Designing a minibinder against a Bacteroidota class I SAM-dependent methyltransferase

How can a small helical protein cover a set of beta strands rich in aliphatic and aromatic side chains while also accommodating the charged and polar groups among them? That is the problem posed by this site on a class I SAM-dependent methyltransferase from Bacteroidota.

The target sequence, which may be one domain of the protein: MDFVIIDGNHRFEPTIRYFNKMKPNLHEYSVVVFDDIHWSKEMEQAWAAIKNDDSVTLTIDLFFIGLVFFRKEQKEKQHFIVQFK

The starting binder: DNLFLKYLKKYKKPTAEKAKEIAEKFIDKIEKGEEISKEEFMEGVAVFLGLAKKNPKNLDPLEAILVIFSKYKKGELTKKDKKKARKLLKKLPN

Predicted complex (target, then binder):
């Protein structure tokens, strides 16, 4: 599974449950895209949990969407926040 | 977020030339202290994701550009960081 887009459901539990269900089908070059990661406190909590997942090695926070990567070539976890005016 | 999905559909099979053009523009704007818009960034990311379908290593230049962006905001950007990104861009397929 190379690329997955997760539409915003705006709730912590469904977001985490879906992420955990798809993880076994992901590989080191898979990309997961989460919508509306700053929609609510629940979504921000879900985003924080995703960033802290042991399999996640790189994230890109574009405010309206979050990109999640699992690359094993990372020497350490990296989380980028891109702010727009 | 319809805009990012629009770019993903537009760039299902992008050229390496397009990716290099966007990436060089990003580096140039960062060096000049110019802003990269949300739209420009989403387009660039979508292009590199499209290339990654052919070869996952095609994401390496995008990661290097993100390092440049992050280091620039911290005042830590070096000439080596930019050189690394440009080297990786040259490895993209024709």
């Amino acid at each position: 599974m190379d690329f997955v887009i997760i539409d915003g459901n705006h709730r912590f539990e469904p977001t985490i449950r879906y992420f955990n269900k798809m993880k076994p089908n992901l590989h080191e070059y898979s990309v997961v895209v989460f919508d509306d990661i700053h929609w609510s406190k629940e979504m921000e909590q879900a985003w924080a949990a995703i960033k802290n997942d042991d399999s996640v090695t790189l994230t890109i926070d574009l405010f309206f969407i979050g990109l999640v990567f699992f690359r094993k070539e990372q020497k350490e976890k990296q989380h980028f926040i891109v702010q727009f005016k | 977020d319809n805009l990012f999905l629009k770019y993903l559909k537009k760039y299902k099979k992008p050229t390496a030339e397009k990716a290099k053009e966007i990436a060089e523009k990003f580096i140039d704007k960062i060096e000049k202290g110019e802003e990269i818009s949300k739209e420009e960034f989403m387009e660039g990311v979508a292009v590199f994701l499209g290339l990654a379908k052919k070869n996952p290593k095609n994401l390496d230049p995008l990661e290097a550009i993100l390092v440049i962006f992050s280091k620039y905001k911290k005042g830590e950007l070096t000439k080596k960081d930019k050189k690394k990104a440009r080297k990786l861009l040259k490895k993209l397929p024709n």

All structures here are computed, and each outcome rests on a predicted assessment of the interface, not on measured affinity. Each round makes substitutions in the parent, the best design so far, and is compared with it.

Round 1. What does K73V do in binder helix 4?

Prediction: Computed binding goes up. Lys73 only grazes target Gln83, whereas valine rests against target Val82 and Phe84, a nonpolar pair that probably suits it better. Contacts also shift elsewhere, with binder Leu59 gaining target Tyr29 and Val31 and binder Leu66 losing target Ile60. K73V is carried forward.

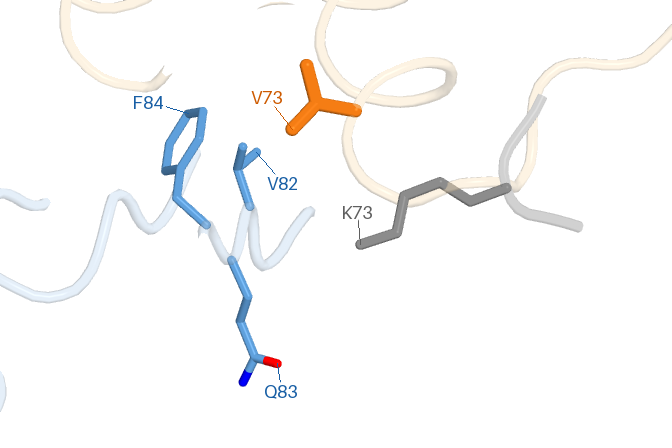
K73V beside target Val82, Gln83 and Phe84, with the old binder laid onto the new pose (old side chain gray, new orange, target blue). These views use one predicted model apiece and draw its polar contacts as dashes; the text follows the consensus of the predictions, so the two can differ.

Round 2. How does K38E in helix 3 fare with K71R in helix 4?

Prediction: The pair comes out level with the parent and is not kept. Binder residue 38 touches target Phe84 with either charge. Arg71 retains lysine's contact with target Phe80 and adds a hydrogen bond to target Gln78, without evident net benefit.

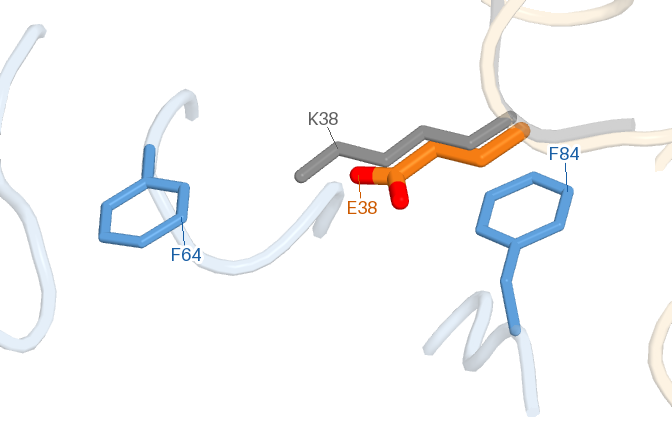
K38E near target Phe64 and Phe84.

Round 3. What follows from L5K in helix 1 together with K38R?

Prediction: Computed binding falls sharply. In the parent, Leu5 meets target Ile5 and Lys38 meets target Phe84, but the variant cannot be placed reliably. A charge at leucine's nonpolar contact is a plausible cause, although neither substitution is tested alone.

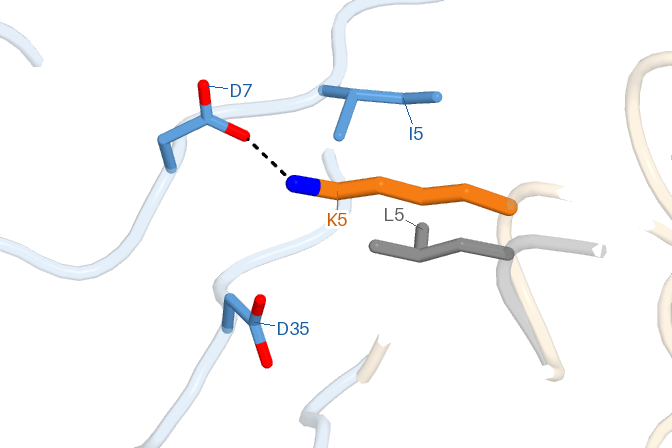
L5K with target Ile5, Asp7 and Asp35.

Round 4. What happens when K38M accompanies K74N in helix 4?

Prediction: The pair is expected to enhance affinity. Met38 keeps the contact with target Phe84 and adds target Phe64. Lys74 merely brushes the target strand, whereas Asn74 hydrogen-bonds to the backbone of target Ile81 and Gln83. An amide can both donate and accept hydrogen bonds, and methionine fits well against rings, so either could contribute. Both join the parent.

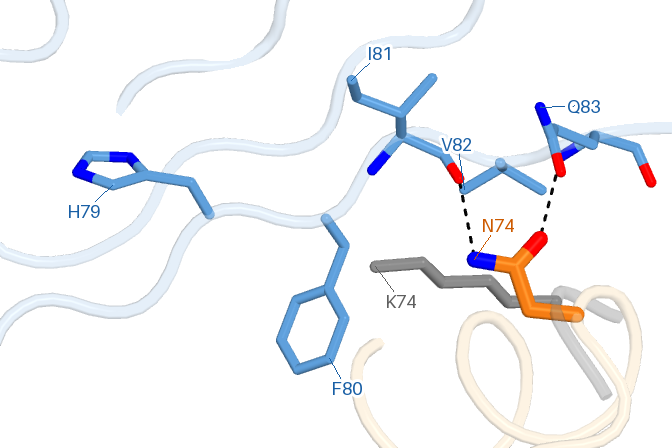
K74N along target residues His79 to Gln83.

Round 5. How do the neighboring substitutions V73H and N74Q affect the complex?

Prediction: They are predicted to destabilize it greatly. His73 still touches target Val82 and Phe84, but brings polar atoms to them. Gln74 lies against target Phe80 and Ile81 and keeps the backbone bond to Ile81, but loses that to Gln83. Histidine's polarity, the longer amide or both may be responsible.

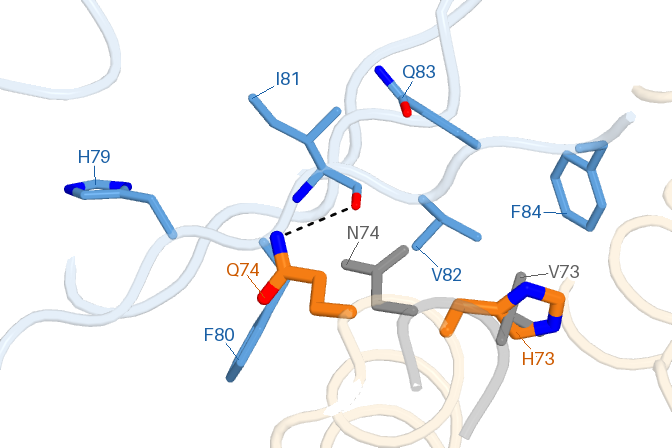
V73H and N74Q along target residues His79 to Phe84.

Round 6. What is the effect of F41L in helix 3?

Prediction: The variant comes out far behind. Leucine touches target Leu62 and Phe84 just as phenylalanine does, but binder Val73 loses target Phe84, and binder Leu59 loses target Phe69 and Arg71. Despite some new contacts elsewhere, the larger ring may be needed to seat the binder well.

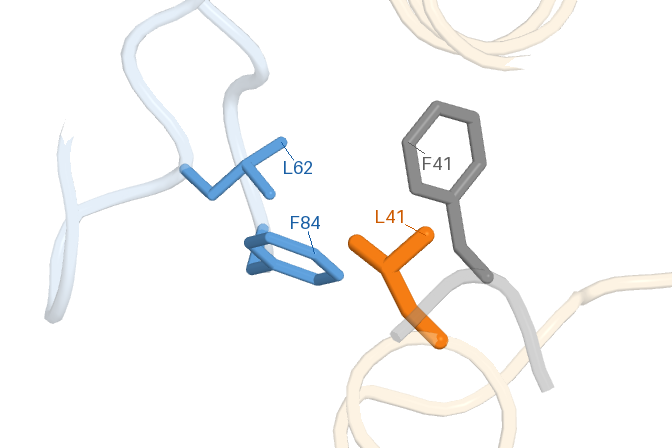
F41L beside target Leu62 and Phe84.

Round 7. What does one extra carbon do in V73I?

Prediction: Computed binding is essentially unchanged. Isoleucine meets target Val82 and Phe84 as valine does, suggesting that either branched nonpolar side chain serves. The parent keeps Val73.

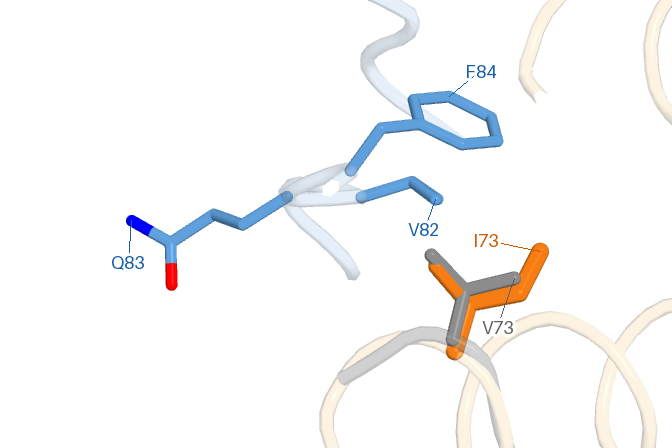
V73I with target Val82, Gln83 and Phe84.

Round 8. How does V67H in helix 4 compare with the parent?

Prediction: It is expected to reduce affinity substantially. Val67 touches target Leu58 and Phe80, while histidine retains only Phe80. Binder Ser70 and Lys71 also lose that target ring, so the bulkier, more polar side chain seems to disturb the surrounding packing.

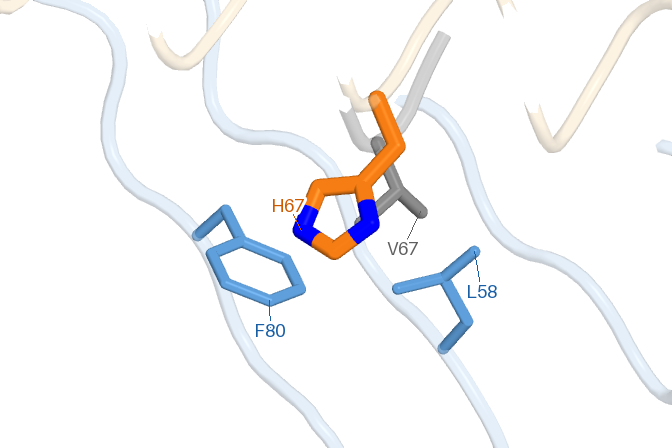
V67H near target Leu58 and Phe80.

Round 9. What comes of E63Y, one turn earlier in that helix?

Prediction: Computed binding goes down. Tyrosine keeps glutamate's contacts with target Leu58, Phe69 and Arg71 and adds a hydrogen bond to target Gln74, so the contacts do not explain the decline. Losing a negative charge near the arginine is one possibility.

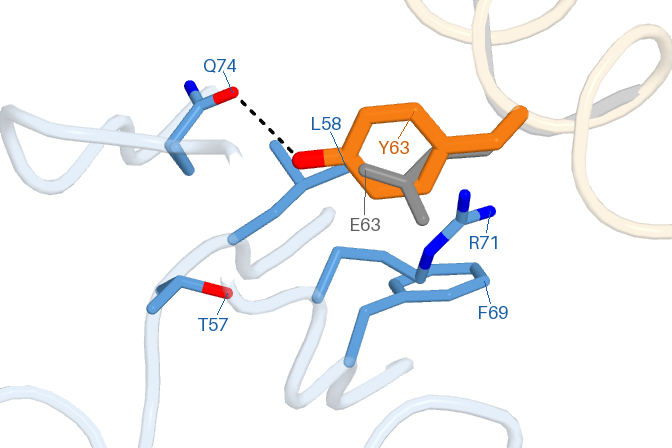
E63Y among target Thr57, Leu58, Phe69, Arg71 and Gln74.

Round 10. How does the complex respond to N74W?

Prediction: It is strongly destabilized in the model. Asn74 bonds to the backbone of target Ile81 and Gln83, whereas the tryptophan variant has no dependable binding arrangement. A bulky indole probably cannot reproduce the small amide's hydrogen bonds.

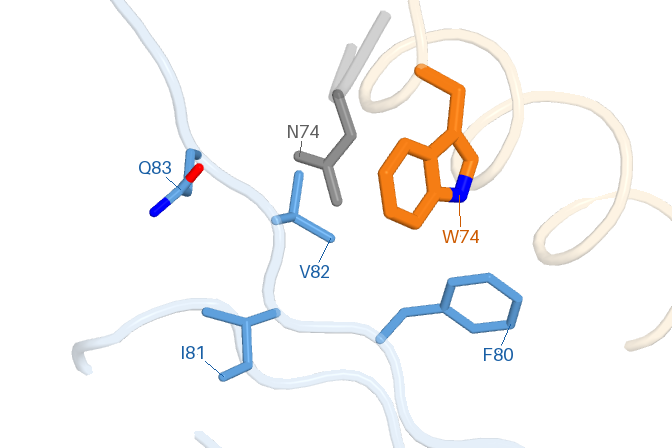
N74W laid onto the parent's pose, beside target residues Phe80 to Gln83.

Round 11. What does M38Q change?

Prediction: Expected affinity stays about the same. Glutamine keeps methionine's contact with target Phe84 but gives up target Phe64, which suggests that the latter contact adds little. Met38 remains in the parent.

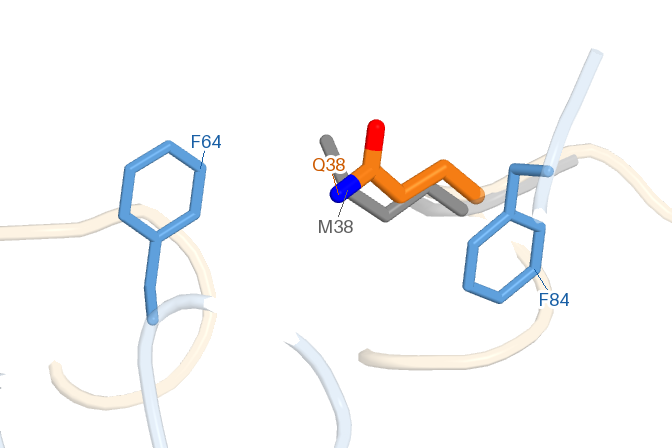
M38Q beside target Phe64 and Phe84.

Round 12. What happens with L8I in helix 1?

Prediction: The variant roughly ties with the parent, which retains Leu8. Both isomers lie against target Phe3 and Ile5, so this nonpolar contact appears to tolerate a change in branching.

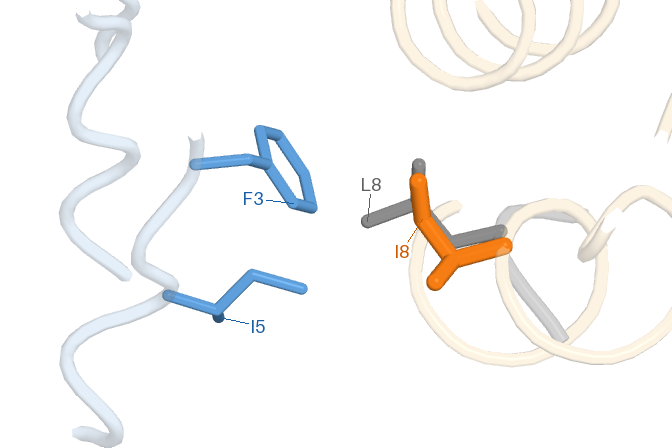
L8I with target Phe3 and Ile5.

Round 13. Where does L49E in helix 3 leave the design?

Prediction: Far behind the parent. Leu49 covers target Phe3 and Val31, while glutamate reaches only Phe3, and binder Lys53 loses its own contact with that ring. Drawing a carboxylate out of water onto this nonpolar patch is probably costly.

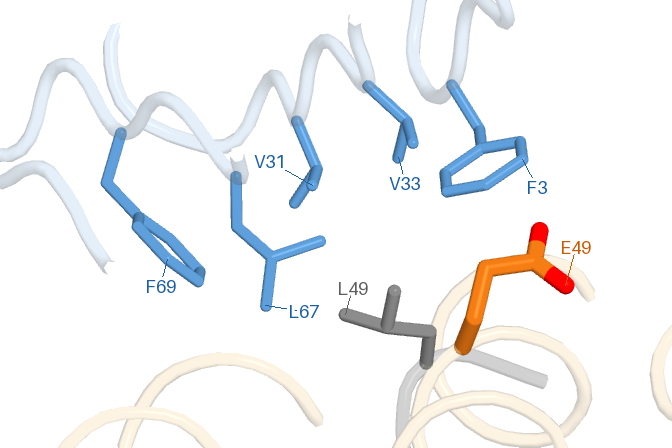
L49E facing target Phe3, Val31, Val33, Leu67 and Phe69.

Round 14. What results from exchanging rings in F41H?

Prediction: The exchange is expected to reduce affinity. Histidine holds on to target Phe84 but loses target Leu62, and binder Leu49 loses target Val31. Taken with F41L, this suggests that the position needs both size and nonpolar character.

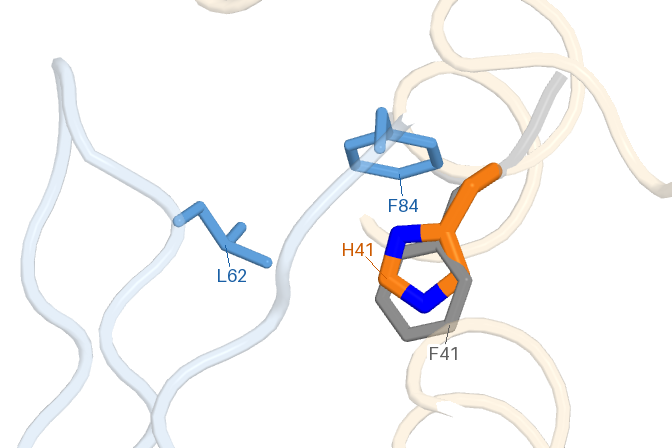
F41H near target Leu62 and Phe84.

Round 15. What does P56H do in helix 4?

Prediction: Computed binding drops steeply. Pro56 sits against target Asp2 and Tyr29. Histidine gains a hydrogen bond to the aspartate but leaves the tyrosine, and binder Leu59 loses target Phe69 and Arg71. The compact, rigid proline may help position this part of the helix.

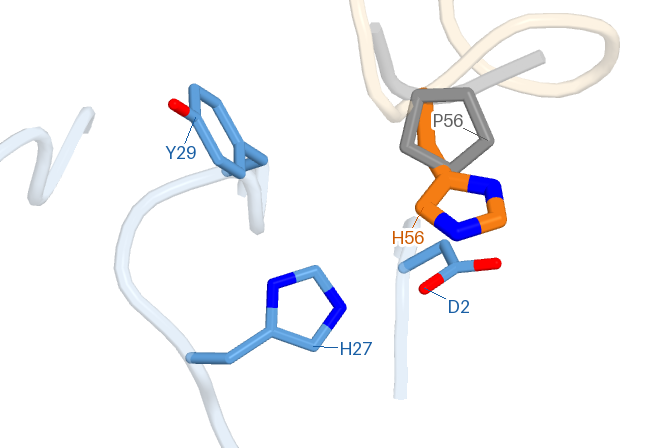
P56H with target Asp2, His27 and Tyr29.

Round 16. How does M38F fare alongside K57F in helix 4?

Prediction: The pair comes out behind. Phe38 meets target Phe64 and Phe84 as methionine does, and Phe57 settles against target Tyr29, which lysine hardly reaches. Binder Ser70 loses target Phe80, but other contacts appear, so the cause is unclear and neither substitution can be singled out.

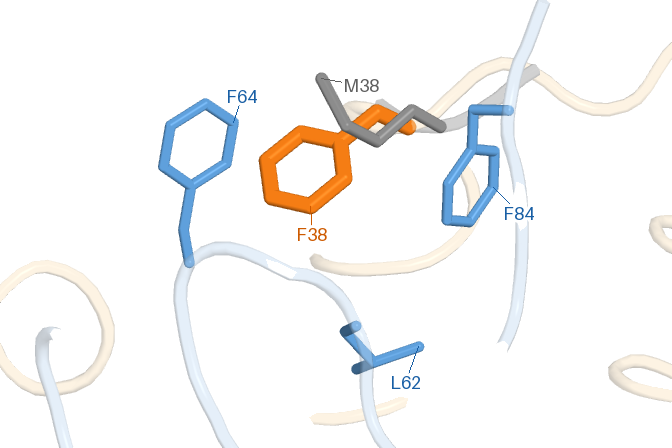
M38F among target Leu62, Phe64 and Phe84.

Round 17. What is the effect of G50L in helix 3?

Prediction: It is predicted to stabilize the complex. Glycine makes no consistent target contact, and leucine only skims target Phe3. Elsewhere, binder Met42 gains target Leu62 and binder Ser70 loses target Phe80. With so little direct contact, the benefit may come from leucine favoring a helix more than glycine does. G50L is carried forward.

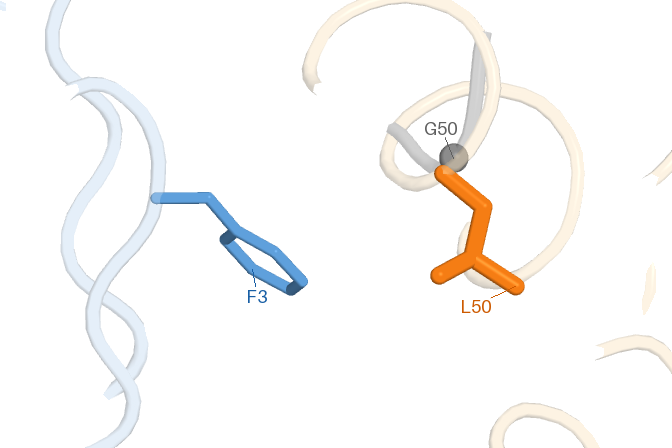
G50L near target Phe3.

Round 18. What follows when D60Q removes a charge from helix 4?

Prediction: Computed binding holds steady. Asp60 forms a salt bridge with target Arg71 but also lies near the negative target Glu73, while glutamine simply rests against the arginine. The lost attraction and the relieved repulsion may cancel. Asp60 stays.

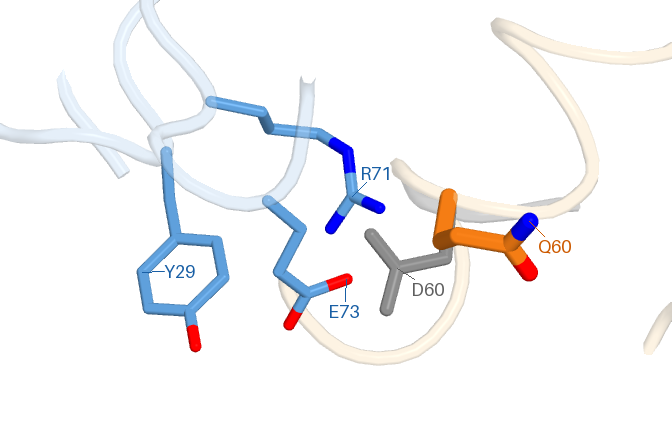
D60Q with target Tyr29, Arg71 and Glu73.

Round 19. How does I30M in helix 2 compare?

Prediction: It is about even with the parent and is not adopted. Neither side chain makes lasting contact with the target, which probably explains the indifference.

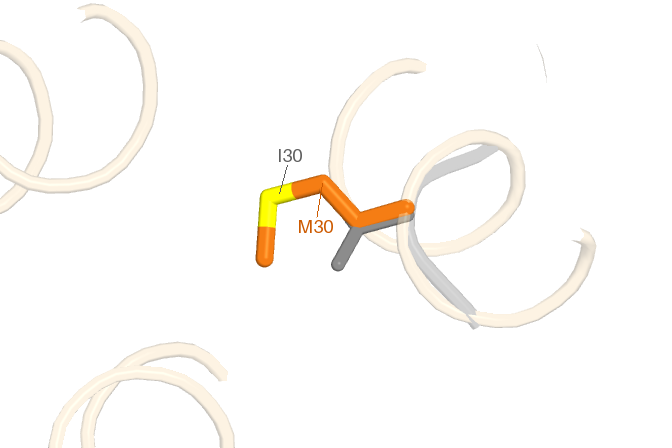
I30M, with no target residue close enough to draw.

The best design overall is the one from round 17, which carries K38M, G50L, K73V and K74N. It comes out far ahead of the starting binder in the prediction, and its interface is modelled with confidence.

Its sequence: DNLFLKYLKKYKKPTAEKAKEIAEKFIDKIEKGEEISMEEFMEGVAVFLLLAKKNPKNLDPLEAILVIFSKYVNGELTKKDKKKARKLLKKLPN

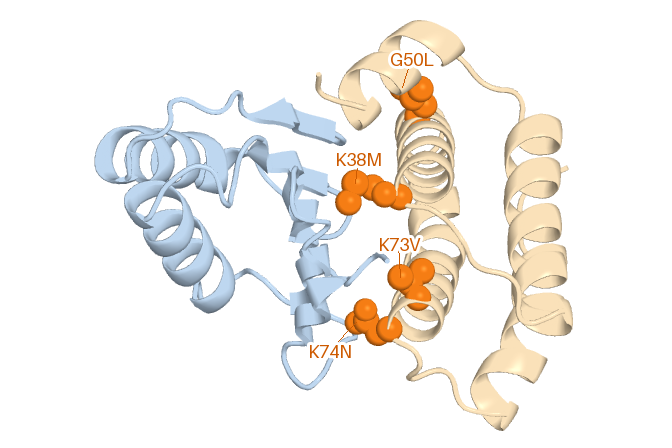
The final complex, with the target pale blue, the binder pale orange and side chains that differ from the start as orange spheres.

The predictions favor a binder that covers this target's nonpolar surface with well-fitted hydrophobic side chains. On the binder, that means a large nonpolar ring at 41 against target Leu62 and Phe84, leucine at 49 over target Phe3 and Val31, and proline at 56 beside target Tyr29. It also means valine at 67 on target Leu58 and Phe80, and valine or isoleucine at 73 on target Val82 and Phe84. Among polar groups, the predictions favor asparagine at binder position 74 to bond with the backbone of target Ile81 and Gln83, and glutamate over tyrosine at 63. Leucine at binder position 50 helps, perhaps by supporting its helix, while positions 8, 30, 38 and 60 allow some variation.

The predictions argue against placing charges or histidine at the central nonpolar contacts, shrinking binder Phe41, or enlarging binder Asn74. An added hydrogen bond or aromatic contact does not by itself raise computed binding, particularly when existing packing is lost along the way.